# A nanobody interface with holo-[acyl-carrier-protein] synthase

The target was holo-[acyl-carrier-protein] synthase from Anaerolineae, an enzyme that attaches phosphopantetheine to acyl carrier protein.

Target sequence: MVLGVGIDIVEIKEIADSIQNEAFLRRVFTHAELKAVERYRNKAEHLAGKFAAKEAFMKAIGAGIQQEVWFTQIEVLSDESGKPHIHASGEAEKRMKETNAAQIHVSISHAGDVAVAVVILDR

The site combined a largely acidic strand (D8 to E11), helices bearing charged and hydrophobic residues (including E14, D17, F24, R27, F51, E55 and F71), and loop residues such as N21 and W70. The binder was a 119-residue nanobody, numbered sequentially rather than by an antibody scheme.

Starting design: QVKLQESGGGLVQPGESLTLSCAVSVRRLSLMDLGWYRQAPGKQREMVASIPLMTENNYLDSVKGRFTVSRDNTKNTVKLQMNSLKPEDTAIYYCNAIRFSGGDTVSYWGQGTQVTVSS

Predicted structure:
């Protein structure tokens, strides 16, 4: 049973500009996320995808008002096949459980100058 | 270009409450640090409350437990709930937004709204 859906579209250039600031980078992305993109030439594209996934997750749990859900509590990493997964912690995890969701599905795509992510919360 | 507009200031009695609101003209508020500052006559501007980039809020020690800052990224608004107001809270309150750009920051300020707590 689908319990929540979120979608977000972000301009890669906006993320590319913001990640040049170290404080932004460390407040938005976990160490593991930053480590995972080190191998890519186009780090901004991959980080924009992760950012879009975090925003989509927040929309899926209905976080329209800030309630101590931090970007680093929504960790987006890929498995060996390149499939993205979200691991929620802290307040993000608590809010997800309040929706009665047990599983998080995420898909990330890039086209031209944008990254898009969809998140589905499932029983 | 980011424009900020505060509202909700006024004259109140000690112990009363006010809600300040700030409208922020941006495409995506969640990419910005936000905050409230105040400046009393003859004093330097000081941070009252901050909402760094969807992370832990910070408060000036003298307002902790009385003031609460919040943001609404869908309405592009920032609010400051001020409870148990004291005469020493009298000041011009400014909304602040910080955009991260090119390895630097750009800071934007509102015009300010006066809060007066009668003594």
């Amino acid at each position: 049973m689908v319990l929540g859906v979120g979608i977000d579209i972000v301009e890669i250039k906006e993320i590319a500009d913001s990640i040049q600031n170290e404080a932004f980078l460390r407040r938005v992305f976990t160490h593991a996320e930053l480590k995972a993109v080190e191998r890519y030439r186009n780090k901004a594209e991959h980080l924009a995808g992760k950012f879009a996934a975090k925003e989509a997750f927040m929309k899926a749990i209905g976080a329209g008002i800030q309630q101590e859900v931090w970007f680093t509590q929504i960790e987006v990493l890929s498995d060996e096949s390149g499939k993205p997964h979200i691991h929620a912690s802290g307040e993000a995890e608590k809010r997800m459980k309040e929706t009665n969701a047990a599983q998080i599905h995420v898909s990330i795509s890039h086209a031209g100058d944008v990254a898009v992510a969809v998140v589905i919360l499932d029983r | 270009q980011v424009k900020l507009q505060e509202s909700g200031g006024g004259l109140v009695q000690p112990g009363e409450s006010l809600t300040l609101s700030c409208a922020v003209s941006v495409r995506r508020l969640s990419l910005m640090d936000l905050g409230w500052y105040r400046q009393a006559p003859g004093k330097q501007r000081e941070m009252v409350a901050s909402i760094p980039l969807m992370t832990e809020n910070n408060y000036l020690d003298s307002v902790k437990g009385r003031f609460t800052v919040s943001r609404d990224n869908t309405k592009n608004t920032v609010k400051l709930q001020m409870n148990s107001l004291k005469p020493e809270d009298t000041a011009i309150y400014y909304c602040n937004a910080i955009r991260f750009s090119g390895g630097d920051t750009v800071s934007y300020w509102g015009q300010g709204t006066q809060v007066t707590v009668s003594s």

All structures and effects on binding described here were computed, and none was measured in a laboratory.

## CDR1 and CDR3 against the helices

In the first step, S30→D in the binder's CDR1 was predicted to impair binding. Serine had formed a hydrogen bond with target E55, whereas aspartate lay against target F51 and E55, bringing two negative charges together. Binder R28 also lost its salt bridge to E55, so repulsion probably disturbed more than one contact. Serine was retained.

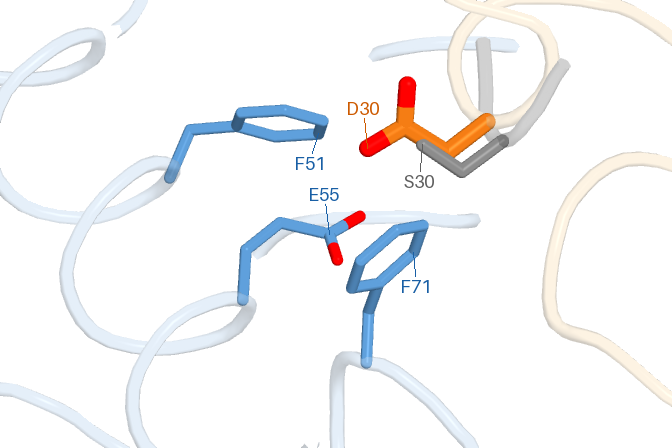
S30→D is shown with target F51, E55 and F71, with the old side chain gray, the new one orange and target residues blue. The close-ups each come from a single predicted structure, whose polar contacts are dashed; the text counts only contacts that most of the models share.

The CDR3 replacement G102→R was predicted to improve binding. Glycine's backbone hydrogen bonds to target D17 gave way to arginine packing against target Q20. Binder M54 and D72 gained contacts with target W70 and I65, and binder F100 a backbone hydrogen bond to target S18, although binder L31 left target E14. The benefit may have come from this wider adjustment as well as the longer side chain. This became the best design so far.

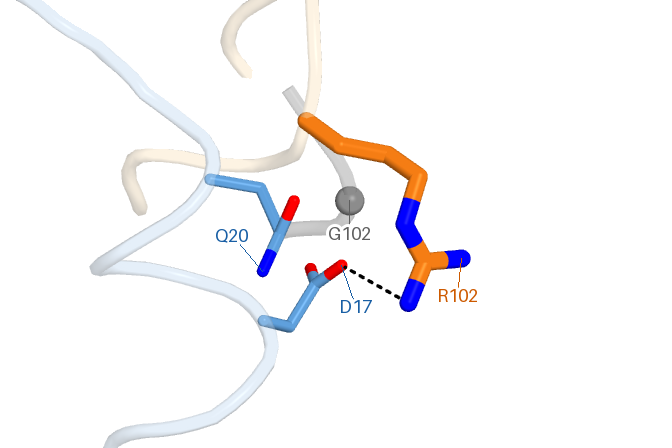
G102→R is shown with target D17 and Q20.

## CDR2 and the aromatic surface

M54→I, in CDR2, was predicted to impair binding severely. Methionine had rested on target W70 and F71, while isoleucine met target R27 instead. A shorter, branched side chain probably could not follow methionine's flexible path to the rings. The replacement was discarded.

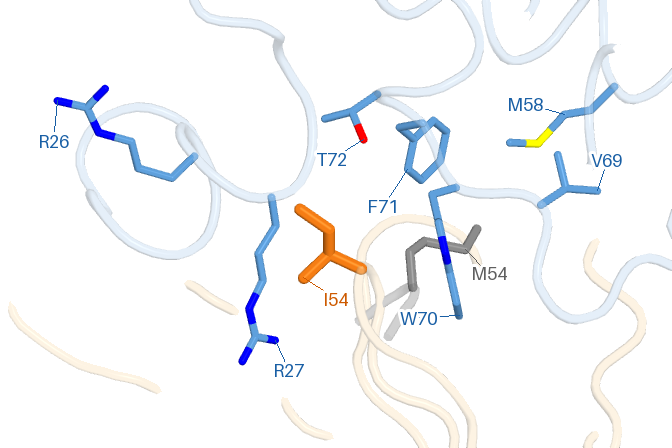
M54→I is shown with target residues including R27, M58, W70 and F71.

Next door, L53→T was also predicted to impair binding and was dropped. Leucine had packed against target F24 and R27, but threonine only grazed target F71, and the three contacts gained elsewhere with R102 disappeared. The smaller, more polar residue apparently covered this surface less well.

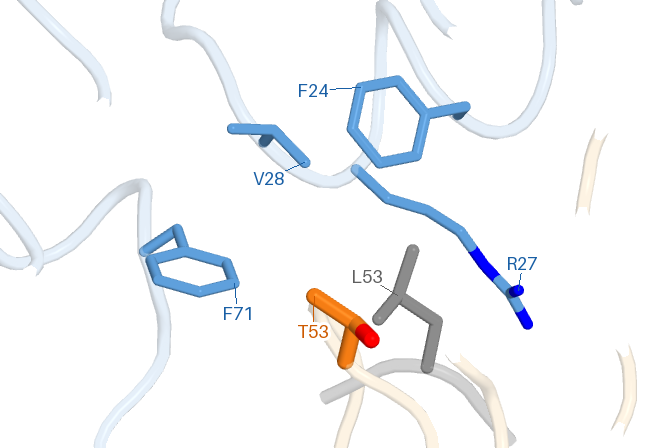
L53→T is shown with target F24, R27, V28 and F71.

With M54→F, predicted binding was greatly impaired. No reliable pose emerged, so nothing could be said about what succeeded methionine's contacts with target W70 and F71. Taken with isoleucine, the result suggested that hydrophobicity alone was insufficient and that shape or flexibility mattered. Methionine stayed.

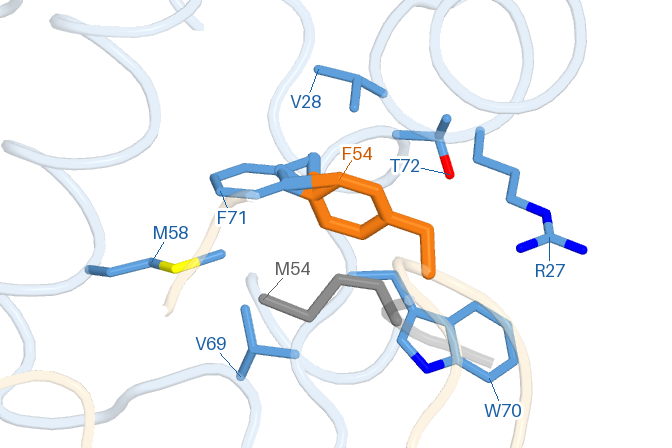
M54→F is shown with target residues including M58, W70 and F71.

## The charged and polar contacts of CDR1 and CDR3

The CDR1 replacement R28→G was predicted to impair binding drastically and was rejected. Arginine had formed salt bridges with target D8, E14 and E55, donated a hydrogen bond to the backbone of target I9, and packed against target F51. Glycine had no side chain to supply these interactions, and the complex could not be modelled with confidence.

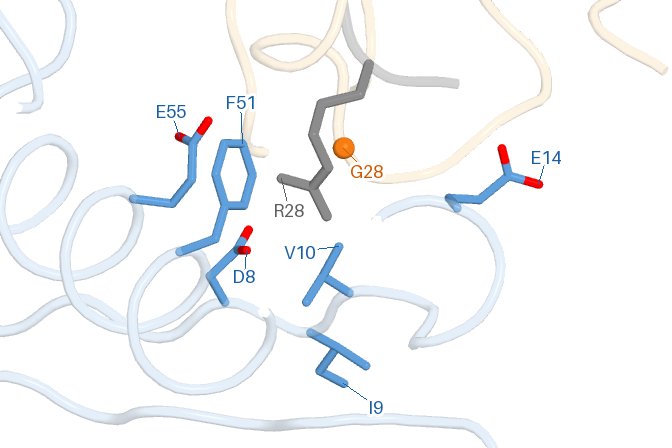
R28→G is shown with target D8, I9, V10, E14, F51 and E55.

In CDR3, S101→A left predicted binding essentially unchanged. Alanine gave up serine's hydrogen bond to target D17 but kept the backbone bond to target N21, suggesting that the hydroxyl contributed little. With no clear gain, serine remained.

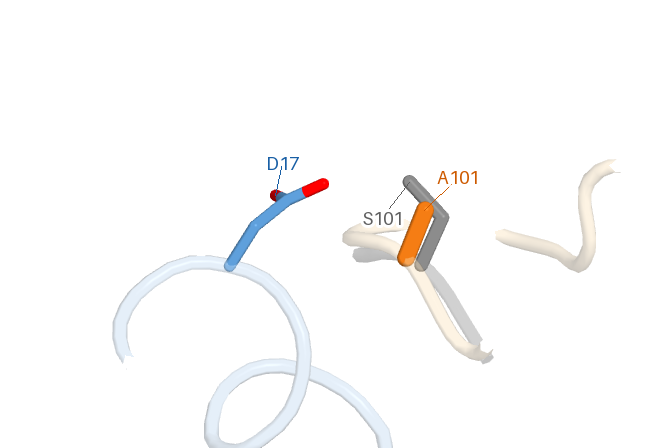
S101→A is shown with target D17.

Binder R27→N likewise made no appreciable difference to predicted binding and was not adopted. Arginine had lain against target E14, which asparagine only brushed. Despite the acidic surroundings, this CDR1 charge appeared dispensable.

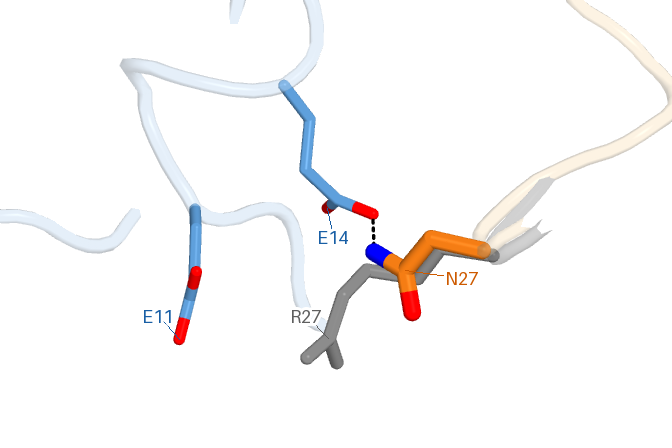
Binder R27→N is shown with target E11 and E14.

R28→M was predicted to impair binding heavily. Methionine offered a long, flexible chain, but no charge for the target's D8, E14 and E55 and no side-chain donor for its I9 backbone. The pose was again uncertain, implying that length could not substitute for the guanidinium group. Arginine was kept.

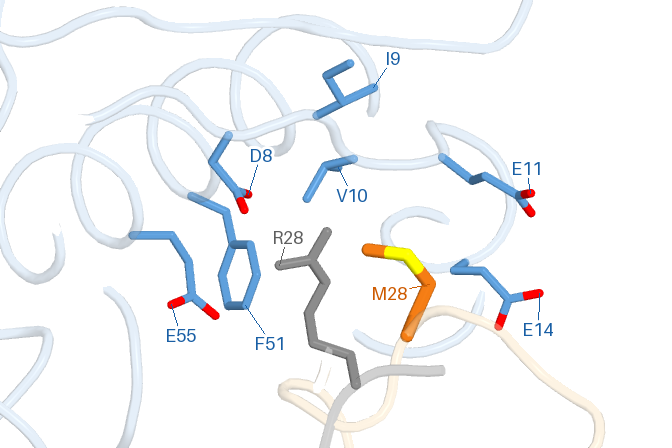
R28→M is shown with target residues including D8, I9, E14 and E55.

For S101→P, the prediction was a large impairment, and the replacement was set aside. Serine's hydrogen bonds to target D17 and N21 gave way to a complex with no dependable pose. Since alanine had been tolerated, the likely cause was proline's constrained backbone or missing amide hydrogen, rather than loss of the hydroxyl.

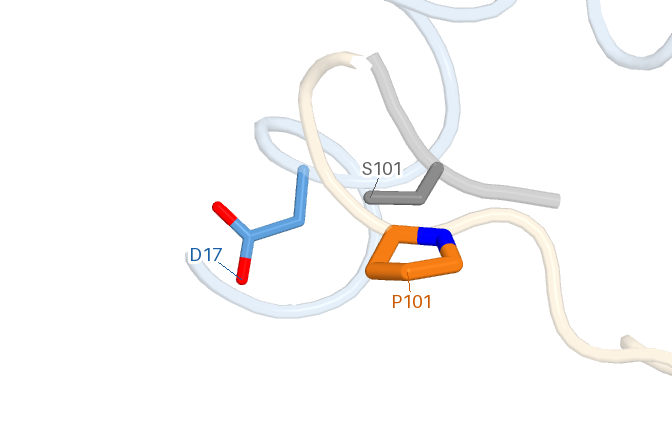
S101→P is shown with target D17.

## CDR2 and CDR3 around F24 and N21 of the target

L53→S was predicted to impair binding sharply, so leucine stayed. Serine lost the packing on target F24 and scarcely reached target R27. A few contacts formed elsewhere, but binder F100 and S101 lost their hydrogen bonds to target S18, D17 and N21. The decline from leucine through threonine to serine suggested that nonpolar bulk here helped seat the neighbouring CDR3.

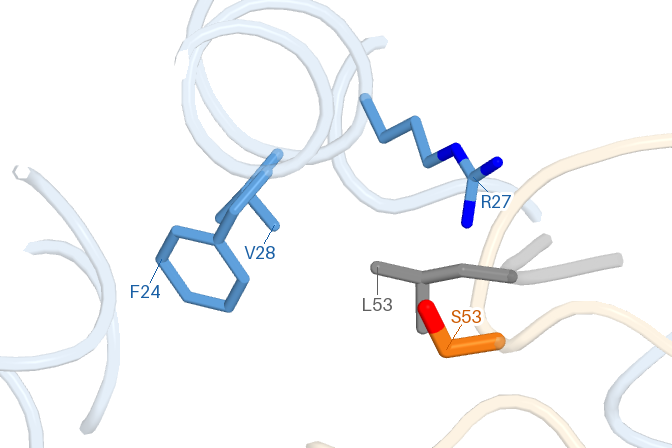
L53→S is shown with target F24, R27 and V28.

The next step, D104→G in CDR3, was predicted to improve binding. Both residues made a backbone hydrogen bond to target N21, while binder M54 lost its packing on target W70 and binder S101 its bond to target D17. These contacts did not explain the gain, although removing a negative charge or freeing the loop might have helped. Glycine joined R102 in the best design so far.

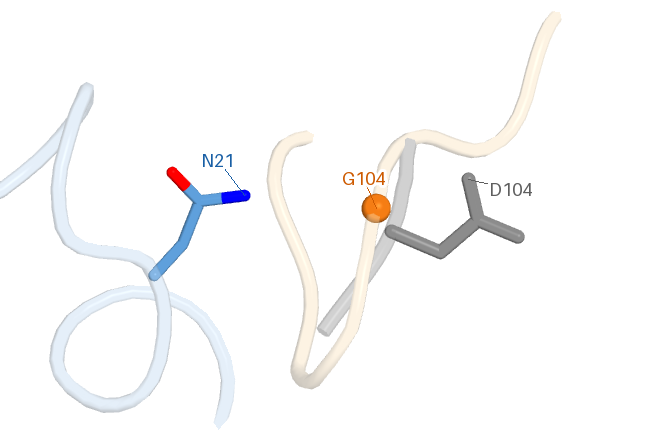
D104→G is shown with target N21.

On that background, S101→T was neutral for predicted binding and was not carried forward. Threonine preserved the backbone bond to target N21. Binder M54 regained target W70, while framework residues D72 and N73 lost contacts with target I65 and G64. As with alanine, the main chain seemed more important than the side chain.

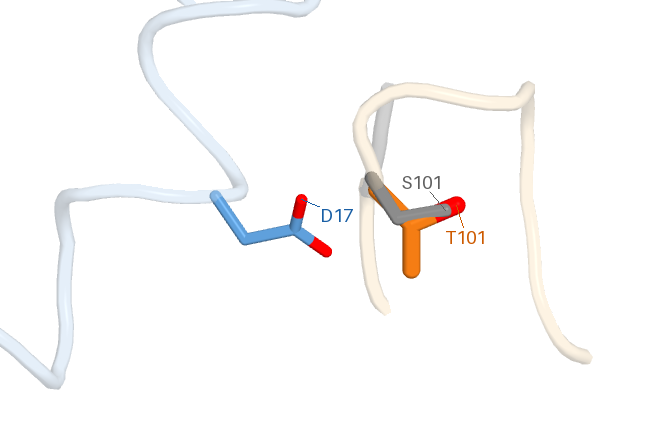
S101→T is shown with target D17.

## CDR1 at the acidic strand

R28→F was predicted to impair binding profoundly and was discarded. In place of arginine's network with target D8, I9, E14 and E55, phenylalanine packed against target I9 and V114, and the binder shifted. Binder R27 lost its salt bridge to target E14, and binder M54 its backbone bond to target W70. As with glycine and methionine, the likeliest explanation was that the acidic cluster had lost its positive partner.

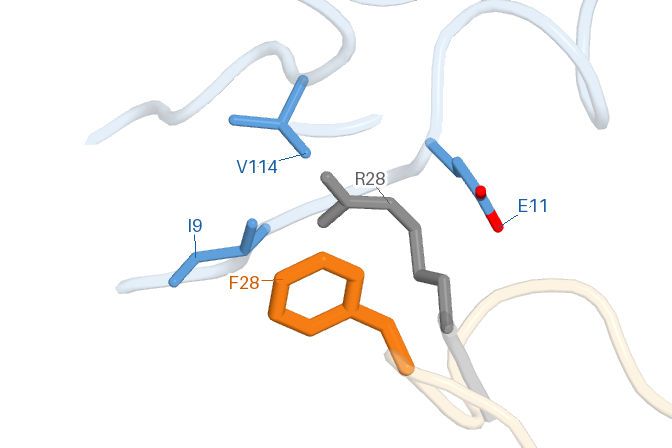
R28→F is shown with target I9, E11 and V114, with the old binder laid onto the new pose.

## The helical face and its margins

F100→Y, in CDR3, was predicted to improve binding. Tyrosine preserved the backbone bond to target S18 and the packing on target N21 and F24, and added contact with target A23 and a hydrogen bond to target R27. Its hydroxyl plausibly supplied a polar partner without sacrificing the ring, outweighing backbone bonds lost elsewhere to target W70 and G64. It entered the best design so far, alongside R102 and G104.

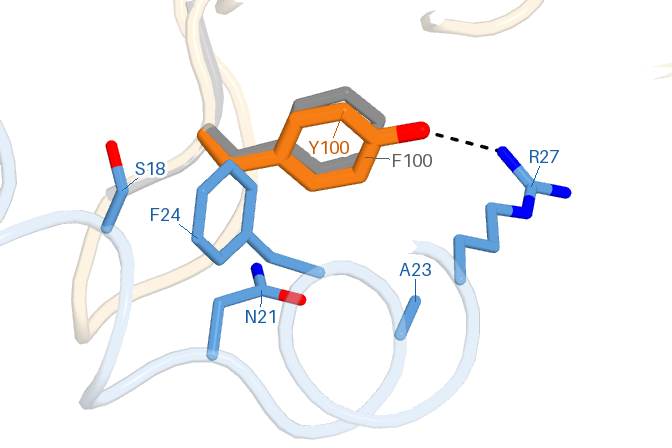
F100→Y is shown with target S18, N21, A23, F24 and R27.

Predicted binding held steady with the CDR2 replacement T55→S. Threonine had only skimmed target R27 and W70, and serine skimmed W70 alone, consistent with a peripheral position. Threonine was left in place.

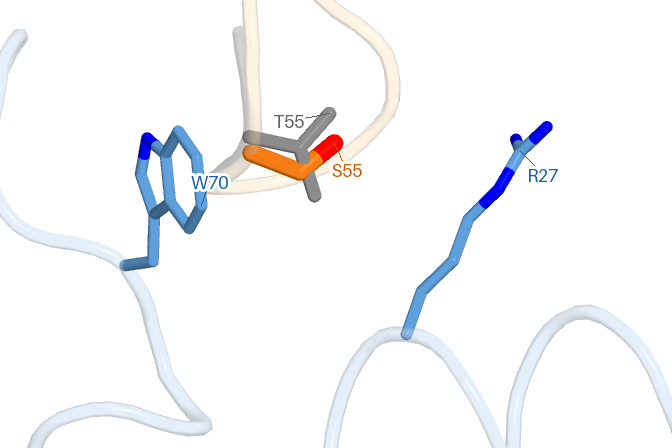
T55→S is shown with target R27 and W70.

L31→I, in CDR1, had no clear effect on predicted binding and was not kept. Isoleucine lost leucine's contact with target I15 but still packed against target F24 and F51, while binder M54 gained contacts with target R27, W70 and T72. Either aliphatic shape apparently suited the two rings.

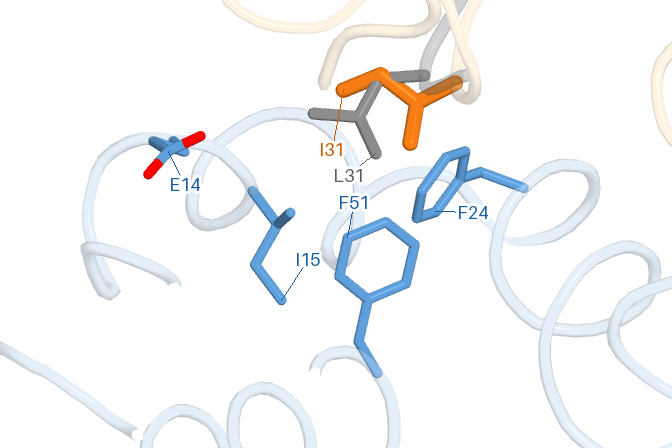
L31→I is shown with target E14, I15, F24 and F51.

## The resulting interface

The best design overall carried F100→Y/G102→R/D104→G, all in CDR3. It was predicted to bind far better than the starting design, although its interface was modelled with only moderate confidence.

Final design: QVKLQESGGGLVQPGESLTLSCAVSVRRLSLMDLGWYRQAPGKQREMVASIPLMTENNYLDSVKGRFTVSRDNTKNTVKLQMNSLKPEDTAIYYCNAIRYSRGGTVSYWGQGTQVTVSS

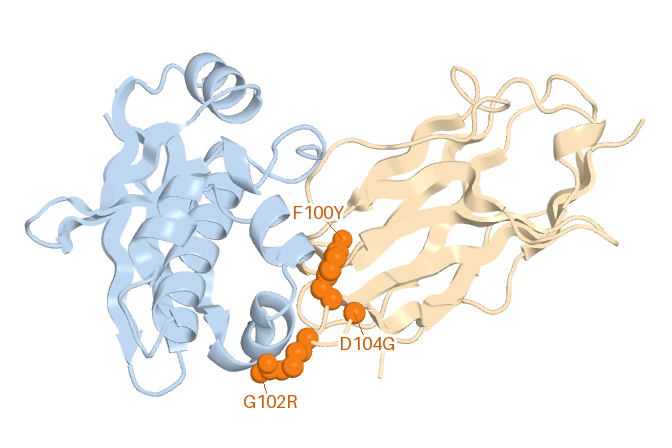
The final complex is shown with the target pale blue, the binder pale orange and the side chains that differ from the start as orange spheres.

For this target, the predictions favored a binder built on three positions: arginine at 28 for the target's D8, E14 and E55, leucine at 53 against its F24 and R27, and methionine at 54 beside its M58 and F71. In CDR3, they favored tyrosine at 100 to combine ring packing with a hydrogen bond, arginine at 102 against target Q20, and glycine at 104. Binder positions 27, 31, 55 and 101 tolerated asparagine, isoleucine, serine, and alanine or threonine, respectively. The predictions argued against uncharged residues at 28, an acid at 30 facing target E55, small polar residues at 53, branched or aromatic substitutes at 54, and proline at 101.